A single leucine, on a helix that also carries acidic side chains, formed the hub of this site on a bacterial fasciclin domain-containing protein. The binder was a 93-residue minibinder. All structures here were modelled, and every effect on binding is a computed judgment of the predicted interface, not a measurement.

Target: MLRRLLLVPAALLAAACADAEMPSGVVASDATQPAHATAVQQAPSPNIVDVVLEINAETGEFSTLLAAVTSAGLVDALAATGQRTVFAPTDAAFAALGLNAGNVGTLPTTTLTGLLLFHVAPERRDAANVLASSRIRMANGQRTTISIQNGVPYINNARIVQTDVEATNGIIHVIDAVLLP

Starting binder: NRPLRQFRFYLRVLRKFIRRNYPDDEEIRRELFRILRRLVRGEEDGERAIEELKEVFKKYRDKLRPYARVILYLFRRIIYRLDYLRRHGISIQ

Here is the predicted structure of the unmutated complex.
Amino acid sequence: MLRRLLLVPAALLAAACADAEMPSGVVASDATQPAHATAVQQAPSPNIVDVVLEINAETGEFSTLLAAVTSAGLVDALAATGQRTVFAPTDAAFAALGLNAGNVGTLPTTTLTGLLLFHVAPERRDAANVLASSRIRMANGQRTTISIQNGVPYINNARIVQTDVEATNGIIHVIDAVLLP
Amino acid sequence: NRPLRQFRFYLRVLRKFIRRNYPDDEEIRRELFRILRRLVRGEEDGERAIEELKEVFKKYRDKLRPYARVILYLFRRIIYRLDYLRRHGISIQ
Repeated sequence: MLRRLLLVPAALLAAACADAEMPSGVVASDATQPAHATAVQQAPSPNIVDVVLEINAETGEFSTLLAAVTSAGLVDALAATGQRTVFAPTDAAFAALGLNAGNVGTLPTTTLTGLLLFHVAPERRDAANVLASSRIRMANGQRTTISIQNGVPYINNARIVQTDVEATNGIIHVIDAVLLP
Repeated sequence: NRPLRQFRFYLRVLRKFIRRNYPDDEEIRRELFRILRRLVRGEEDGERAIEELKEVFKKYRDKLRPYARVILYLFRRIIYRLDYLRRHGISIQ
């Protein structure tokens, strides 16, 4: 039922038949939750943890993030009600620091928690809101800088490679590097 | 039926998660899927399933530690939805 996973669907984009277009090198905005008209069929979207789990089930690209969240004890916090924005690094982003699902838990818990909270901003900030900002305050108390370089959006040194992945308790933007406090 | 769709969602995600992260660990997959199957078939209740899950976490500590809380989260979501469906007479078949 979660067609969003396709998400980003490398496959799911704007149009069904001829749509198959993946934006190359361009930040894609996922337009919407499909509006099938009956109230019963509008099941609530999953929370941020559920969305990351579903994307990872299809792509395998968030195994290190999920292990990190497990080790820091943040699973329930990210699943909690409220609204937040998560800048989610891929496995490749973690691998650039020599981190993977098997070793990320060897970081001290306080270090790992601080690192993960630097990827979380309070409030639901869609791509338009993010790109209209110069800086964003993160949950660890520090700020990130938003820039656009040759039409490509960045948070600090991380490219935002996918935007507006919606969840019931926030929104996820995928990034290609780990944000270092 | 939203509760049924949510139950099926968590069930699907848990199964995929186990297969993706433990492709070469047949014993771990067998143990986790046995607990899940017995829970879904009503052969044991949620409290017993969680107890068995924690024993599996202890038995395979090194391999399961990176994801223990995620697996536990998913089992709890499944148990919660399954209890709801059973209390309201909604078939999961």

That leucine, target L53, was covered by V13 and F17 from the binder's first helix and V70, Y73 and L74 from its fifth. Around it, binder Y10 and Y73 hydrogen-bonded to target D50, while binder R12 and K16 paired with target E54 and E58. Each step was compared with the template, the best design up to that point. Substitutions always refer to the binder.

K16M+F17V ranked far worse. K16 had lain against target A57 and formed a salt bridge with E58, and F17 had rested on target L53. The variant could not be placed with confidence. Losing a charge and shrinking a hydrophobic contact could both have mattered, but they were not separated here.

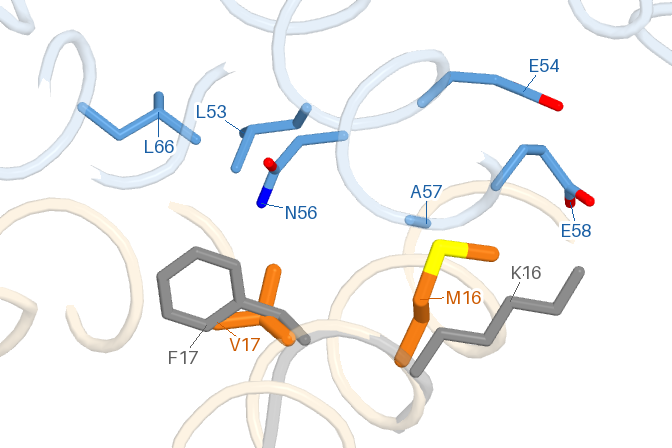
K16M+F17V laid onto the earlier pose near target L53, A57 and E58, with old side chains gray, new ones orange and target residues blue. In every panel, a dashed line is a polar contact in that particular model; the description keeps to bonds found in a majority of the models.

R77I was predicted to bind much more weakly. The arginine had only grazed target N47 and D50, yet with isoleucine no reliable pose emerged. Such slight contacts did not explain the drop, although a positive charge near D50 may have helped.

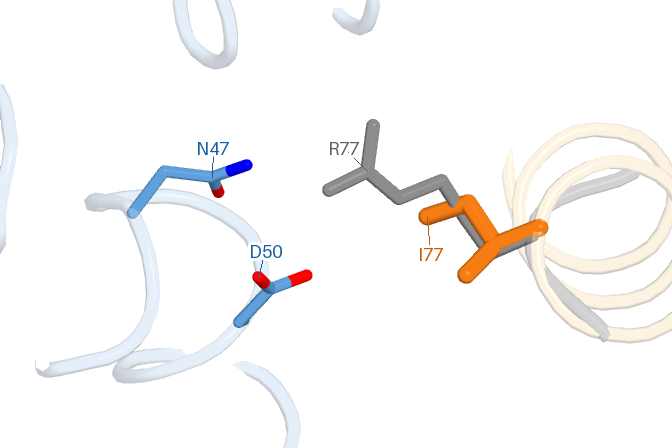
R77I laid onto the earlier pose, beside target N47 and D50.

K16I ranked worse. Isoleucine still met target A57 but could not make the salt bridge to E58. The binder shifted, bringing its Q6 and F9 onto target P44 and taking its R2 off target A43. Hydrophobic contact alone apparently did not replace the lysine's charge.

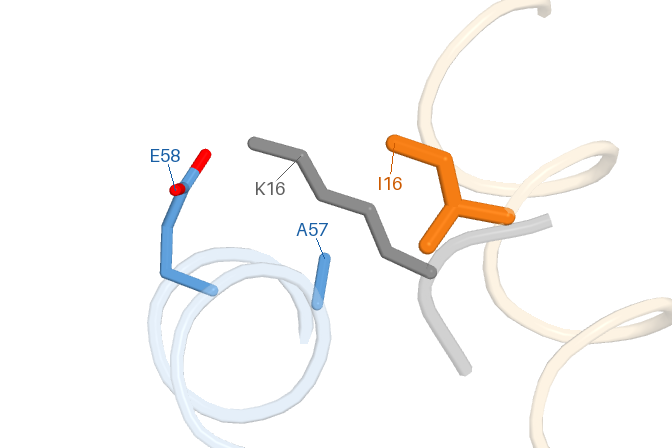
K16I with target A57 and E58.

Y73V made a far poorer predicted binder. The tyrosine had hydrogen-bonded to target N47 and D50 while packing against V49, L53, V75 and A79. Valine has neither the reach nor the hydroxyl for that double role, a likely reason why the binder's position became uncertain.

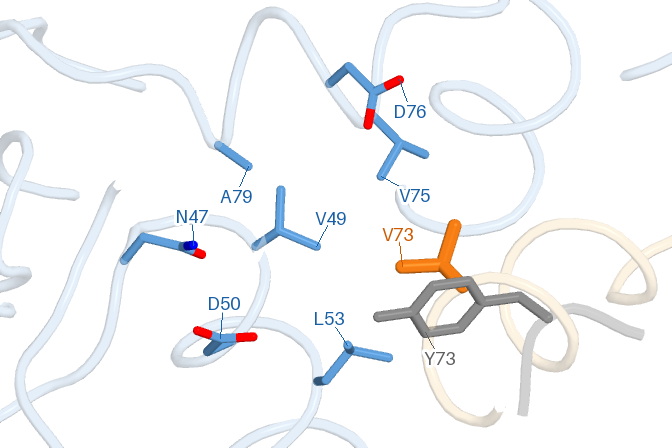
Y73V among target N47, V49, D50, L53, V75 and A79.

With R20H+A68L, the design ranked worse. R20 had donated hydrogen bonds to the backbone of target N56, A57 and E58, where carbonyls near a helix end suit a guanidinium group. The shorter histidine kept only the contact with target G60, and the pose moved. Position 68 merely brushed target T70 before and after, so the lost bonds were the likelier cause.

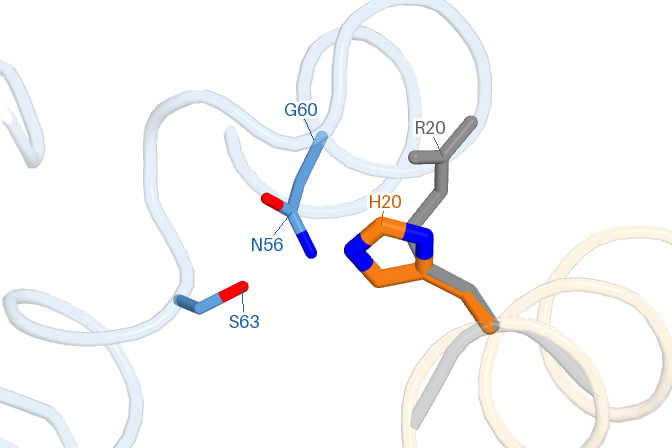
R20H near target N56, G60 and S63, with the old binder laid onto the new pose.

Q6D was predicted to bind much more tightly and became the template. The residue itself did little, trading a faint touch on target P44 for one on S45. The binder, however, resettled: its Y10 now lay against target S45, its R77 hydrogen-bonded to the backbone of target A43, and its R2 left A43. The benefit was probably indirect, through a better fit against this target loop.

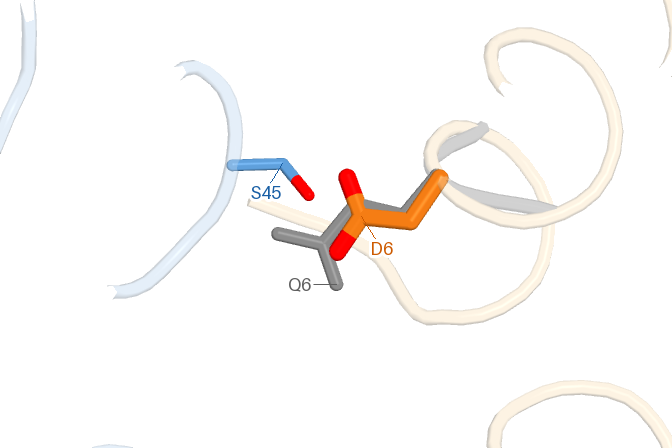
Q6D beside target S45, with the old binder laid onto the new pose.

K16A+F17I ranked far worse than this new template. Alanine kept the contact with target A57 but lost E58, while isoleucine touched target N56 and A57 as well as L53. The binder moved, drawing its Y10 away from target S45 and its Y67 from target S63 and L66. The added local contacts seemed not to repay those losses.

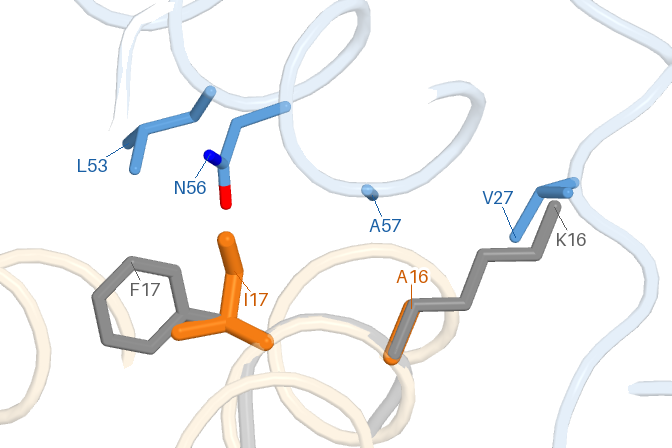
K16A+F17I near target L53, N56 and A57, with the old binder laid onto the new pose.

F9W+Y73F gave a much poorer predicted binder. F9 had lain across target D50 and E54, and Y73 had bonded to target N47 and D50. Neither replacement held a steady contact, and the displaced binder also lost interactions made by its Y10, K16 and R20. The bulkier indole, the missing hydroxyl or both could have been responsible.

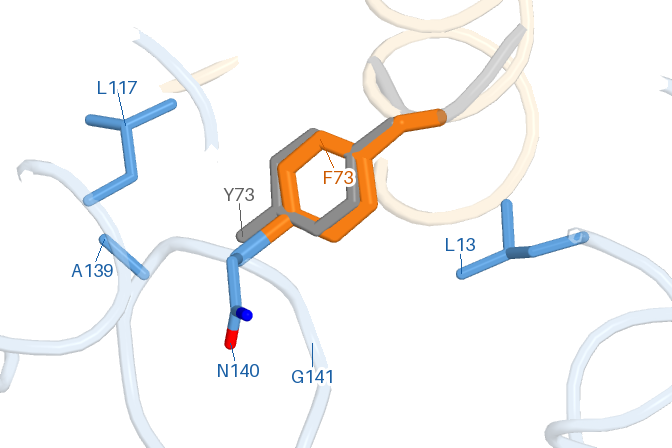
Y73F with target L117, A139, N140 and G141, the old binder laid onto the new pose.

For F9M+R69K, the prediction was weaker binding. Methionine retained target E54 but no longer covered D50. Lysine stayed on target T70 without the arginine's hydrogen bond to its backbone or the contact with G73. Binder V13 picked up target E54, but both substituted positions had given up contacts, and either might have carried the cost.

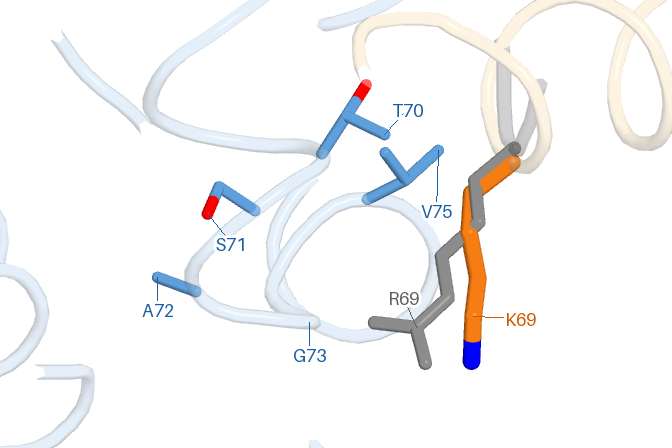
R69K beside target T70, G73 and V75.

N21H+R69A ranked far better and was carried forward, alongside Q6D, as the template. N21 had scarcely reached target S63, whereas histidine packed against it and hydrogen-bonded to target N56, plausibly because the ring offers more surface and reach. Alanine kept only the packing on target T70, so the arginine's backbone bond was dispensable in this combination. That pointed back toward F9M in the previous step, though neither pair was ever split to assign credit or blame.

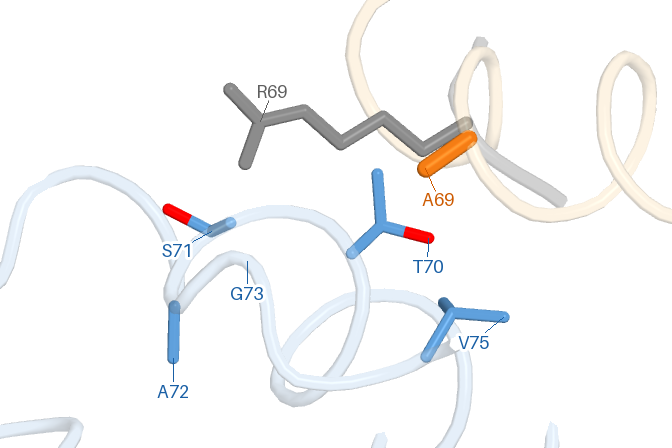
R69A beside target T70, G73 and V75.

K16N was predicted to bind more weakly. The short, neutral amide hardly reached target A57 and made no salt bridge with E58. Taken with K16I, this suggested that the position benefited from length and positive charge together.

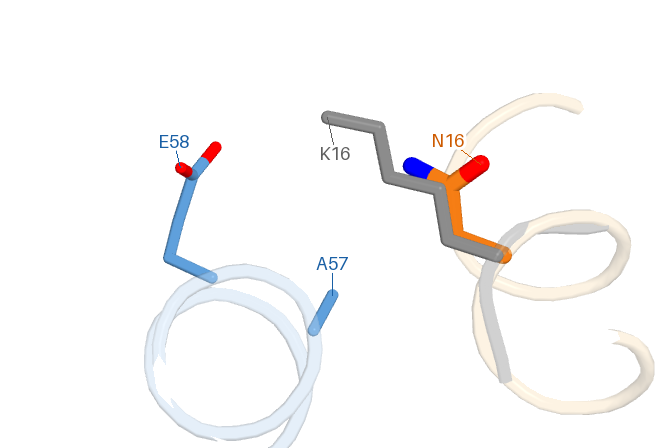
K16N with target A57 and E58.

K16Q+R20K ranked much worse. Glutamine preserved the packing on target A57 without the salt bridge to E58. Lysine at position 20 lay against target A57 and G60 but made none of the arginine's backbone hydrogen bonds. Charge alone did not reproduce that network, though its share of the loss was unknown.

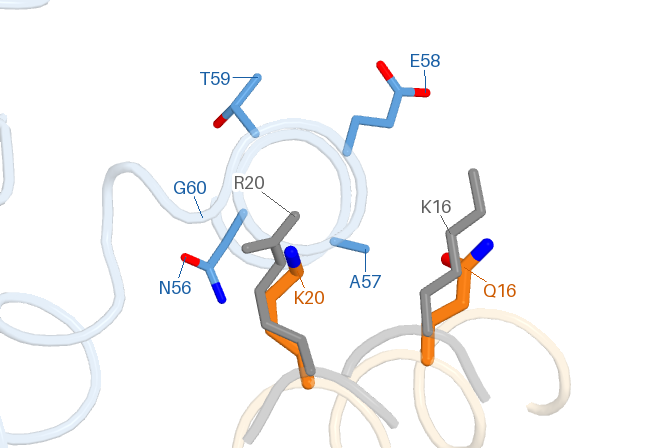
K16Q+R20K along target N56, A57, E58 and G60.

Y10L+L74Q was a poorer predicted binder. Y10 had both packed on and hydrogen-bonded to target S45 and D50, which leucine only skimmed. Glutamine still contacted target L53, but put a polar group against a hydrophobic one. As the pose shifted, binder R12 lost target E54 and binder V70 lost L53. Either substitution could have loosened the fit.

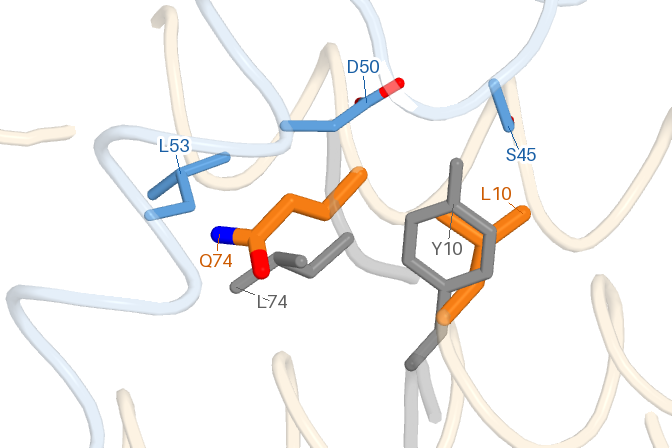
Y10L+L74Q with target S45, D50 and L53.

After P66V+Y67N, predicted binding was far weaker. In this binder loop, the backbone of P66 had hydrogen-bonded to target T70, while Y67 had bonded to the backbone of target S63 and covered S63, L66 and A67. The replacements made only glancing contacts. Loss of the ring and of proline's restraint on the loop may both have contributed.

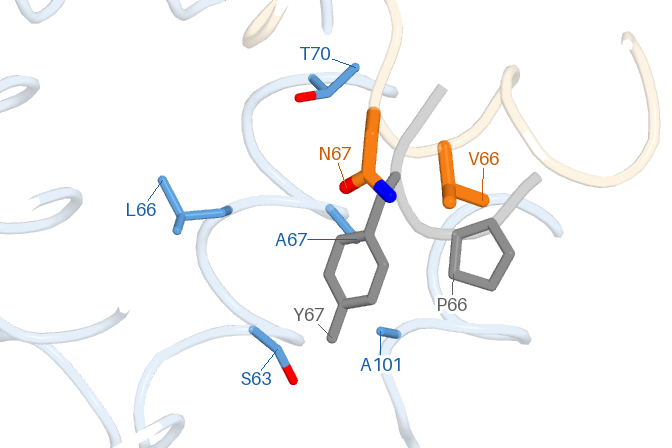
P66V+Y67N near target S63, L66, A67 and T70.

F9D+R77L ranked far worse. In the current template, R77 formed a salt bridge with target E21 and hydrogen bonds to target S45 and the A43 backbone, none of which leucine can make. Aspartate replaced the ring lying on target D50 and E54 with a like charge, which would be expected to repel them. The binder moved, and neither new residue kept a stable contact.

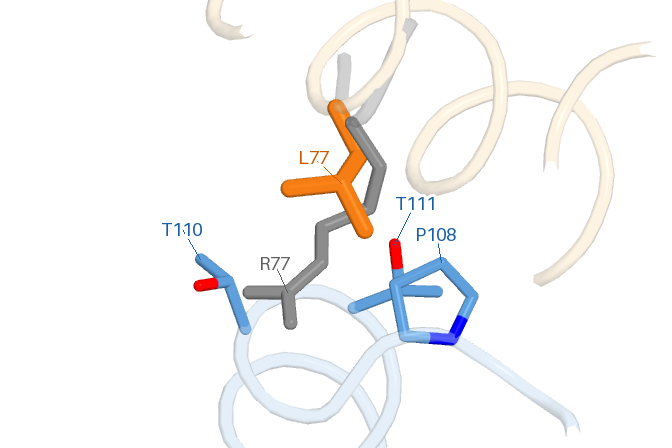
R77L with target P108, T110 and T111, the old binder laid onto the new pose.

Y73H+R77Y was predicted to bind much more weakly. Histidine kept the hydrogen bond to target D50 and the packing on V49 and V75, but lost N47, L53 and A79. Tyrosine at position 77 only brushed target Q42, A43 and N47, and the pose changed. A smaller ring and the loss of the arginine's polar network were both plausible causes.

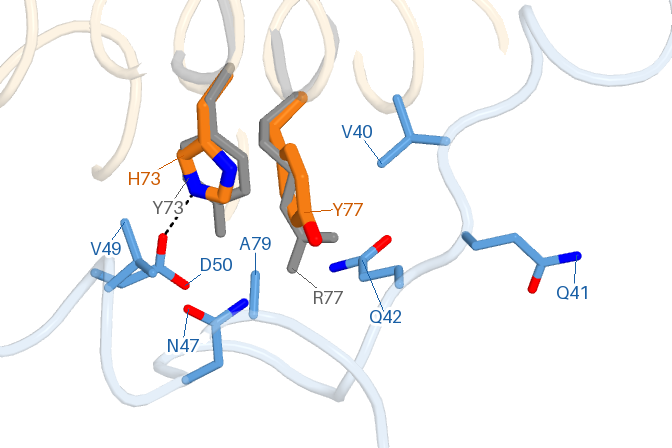
Y73H+R77Y near target Q42, N47, V49, D50 and A79, with the old binder laid onto the new pose.

The best design overall carried Q6D+N21H+R69A. It ranked far better than the start, and its interface was predicted with confidence.

Final binder: NRPLRDFRFYLRVLRKFIRRHYPDDEEIRRELFRILRRLVRGEEDGERAIEELKEVFKKYRDKLRPYAAVILYLFRRIIYRLDYLRRHGISIQ

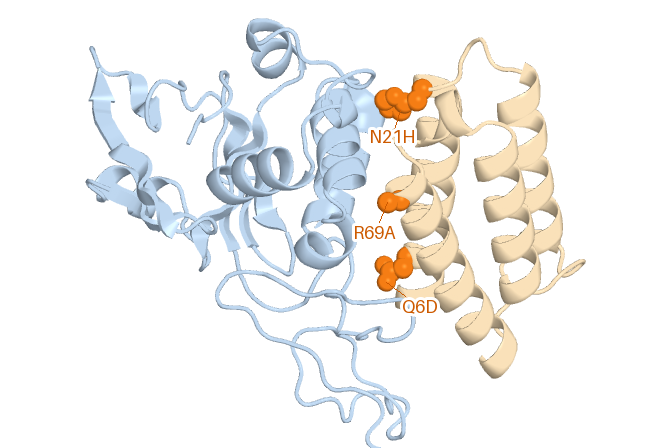
The final complex, with the target pale blue, the binder pale orange and side chains that differ from the start as orange spheres.

The predictions favored a hydrophobic cover for target L53, supplied by binder V13, F17, V70 and L74, with tyrosine at binder position 73 joining that patch to target N47 and D50. Around it they favored long basic side chains: binder K16 for target E58, R20 for the backbone from target N56 to E58, and R77 for target E21 and the loop at A43 and S45. Single substitutions supported Y73, K16 and R77 directly. Evidence for R20 and for the aromatics at binder positions 9, 10, 17 and 67 came only from pairs, and the salt bridge from binder R12 to target E54 was never tested by substitution.

At the margins, the models preferred aspartate at binder position 6, and histidine at 21, facing target N56 and S63, together with alanine at 69. They argued against neutralizing K16 or R77, shortening R20, shrinking the tyrosines or placing an acid against target D50 and E54. They also cautioned against dismissing a residue that hardly touches the target, since changes at binder positions 6 and 77 had large predicted effects in opposite directions.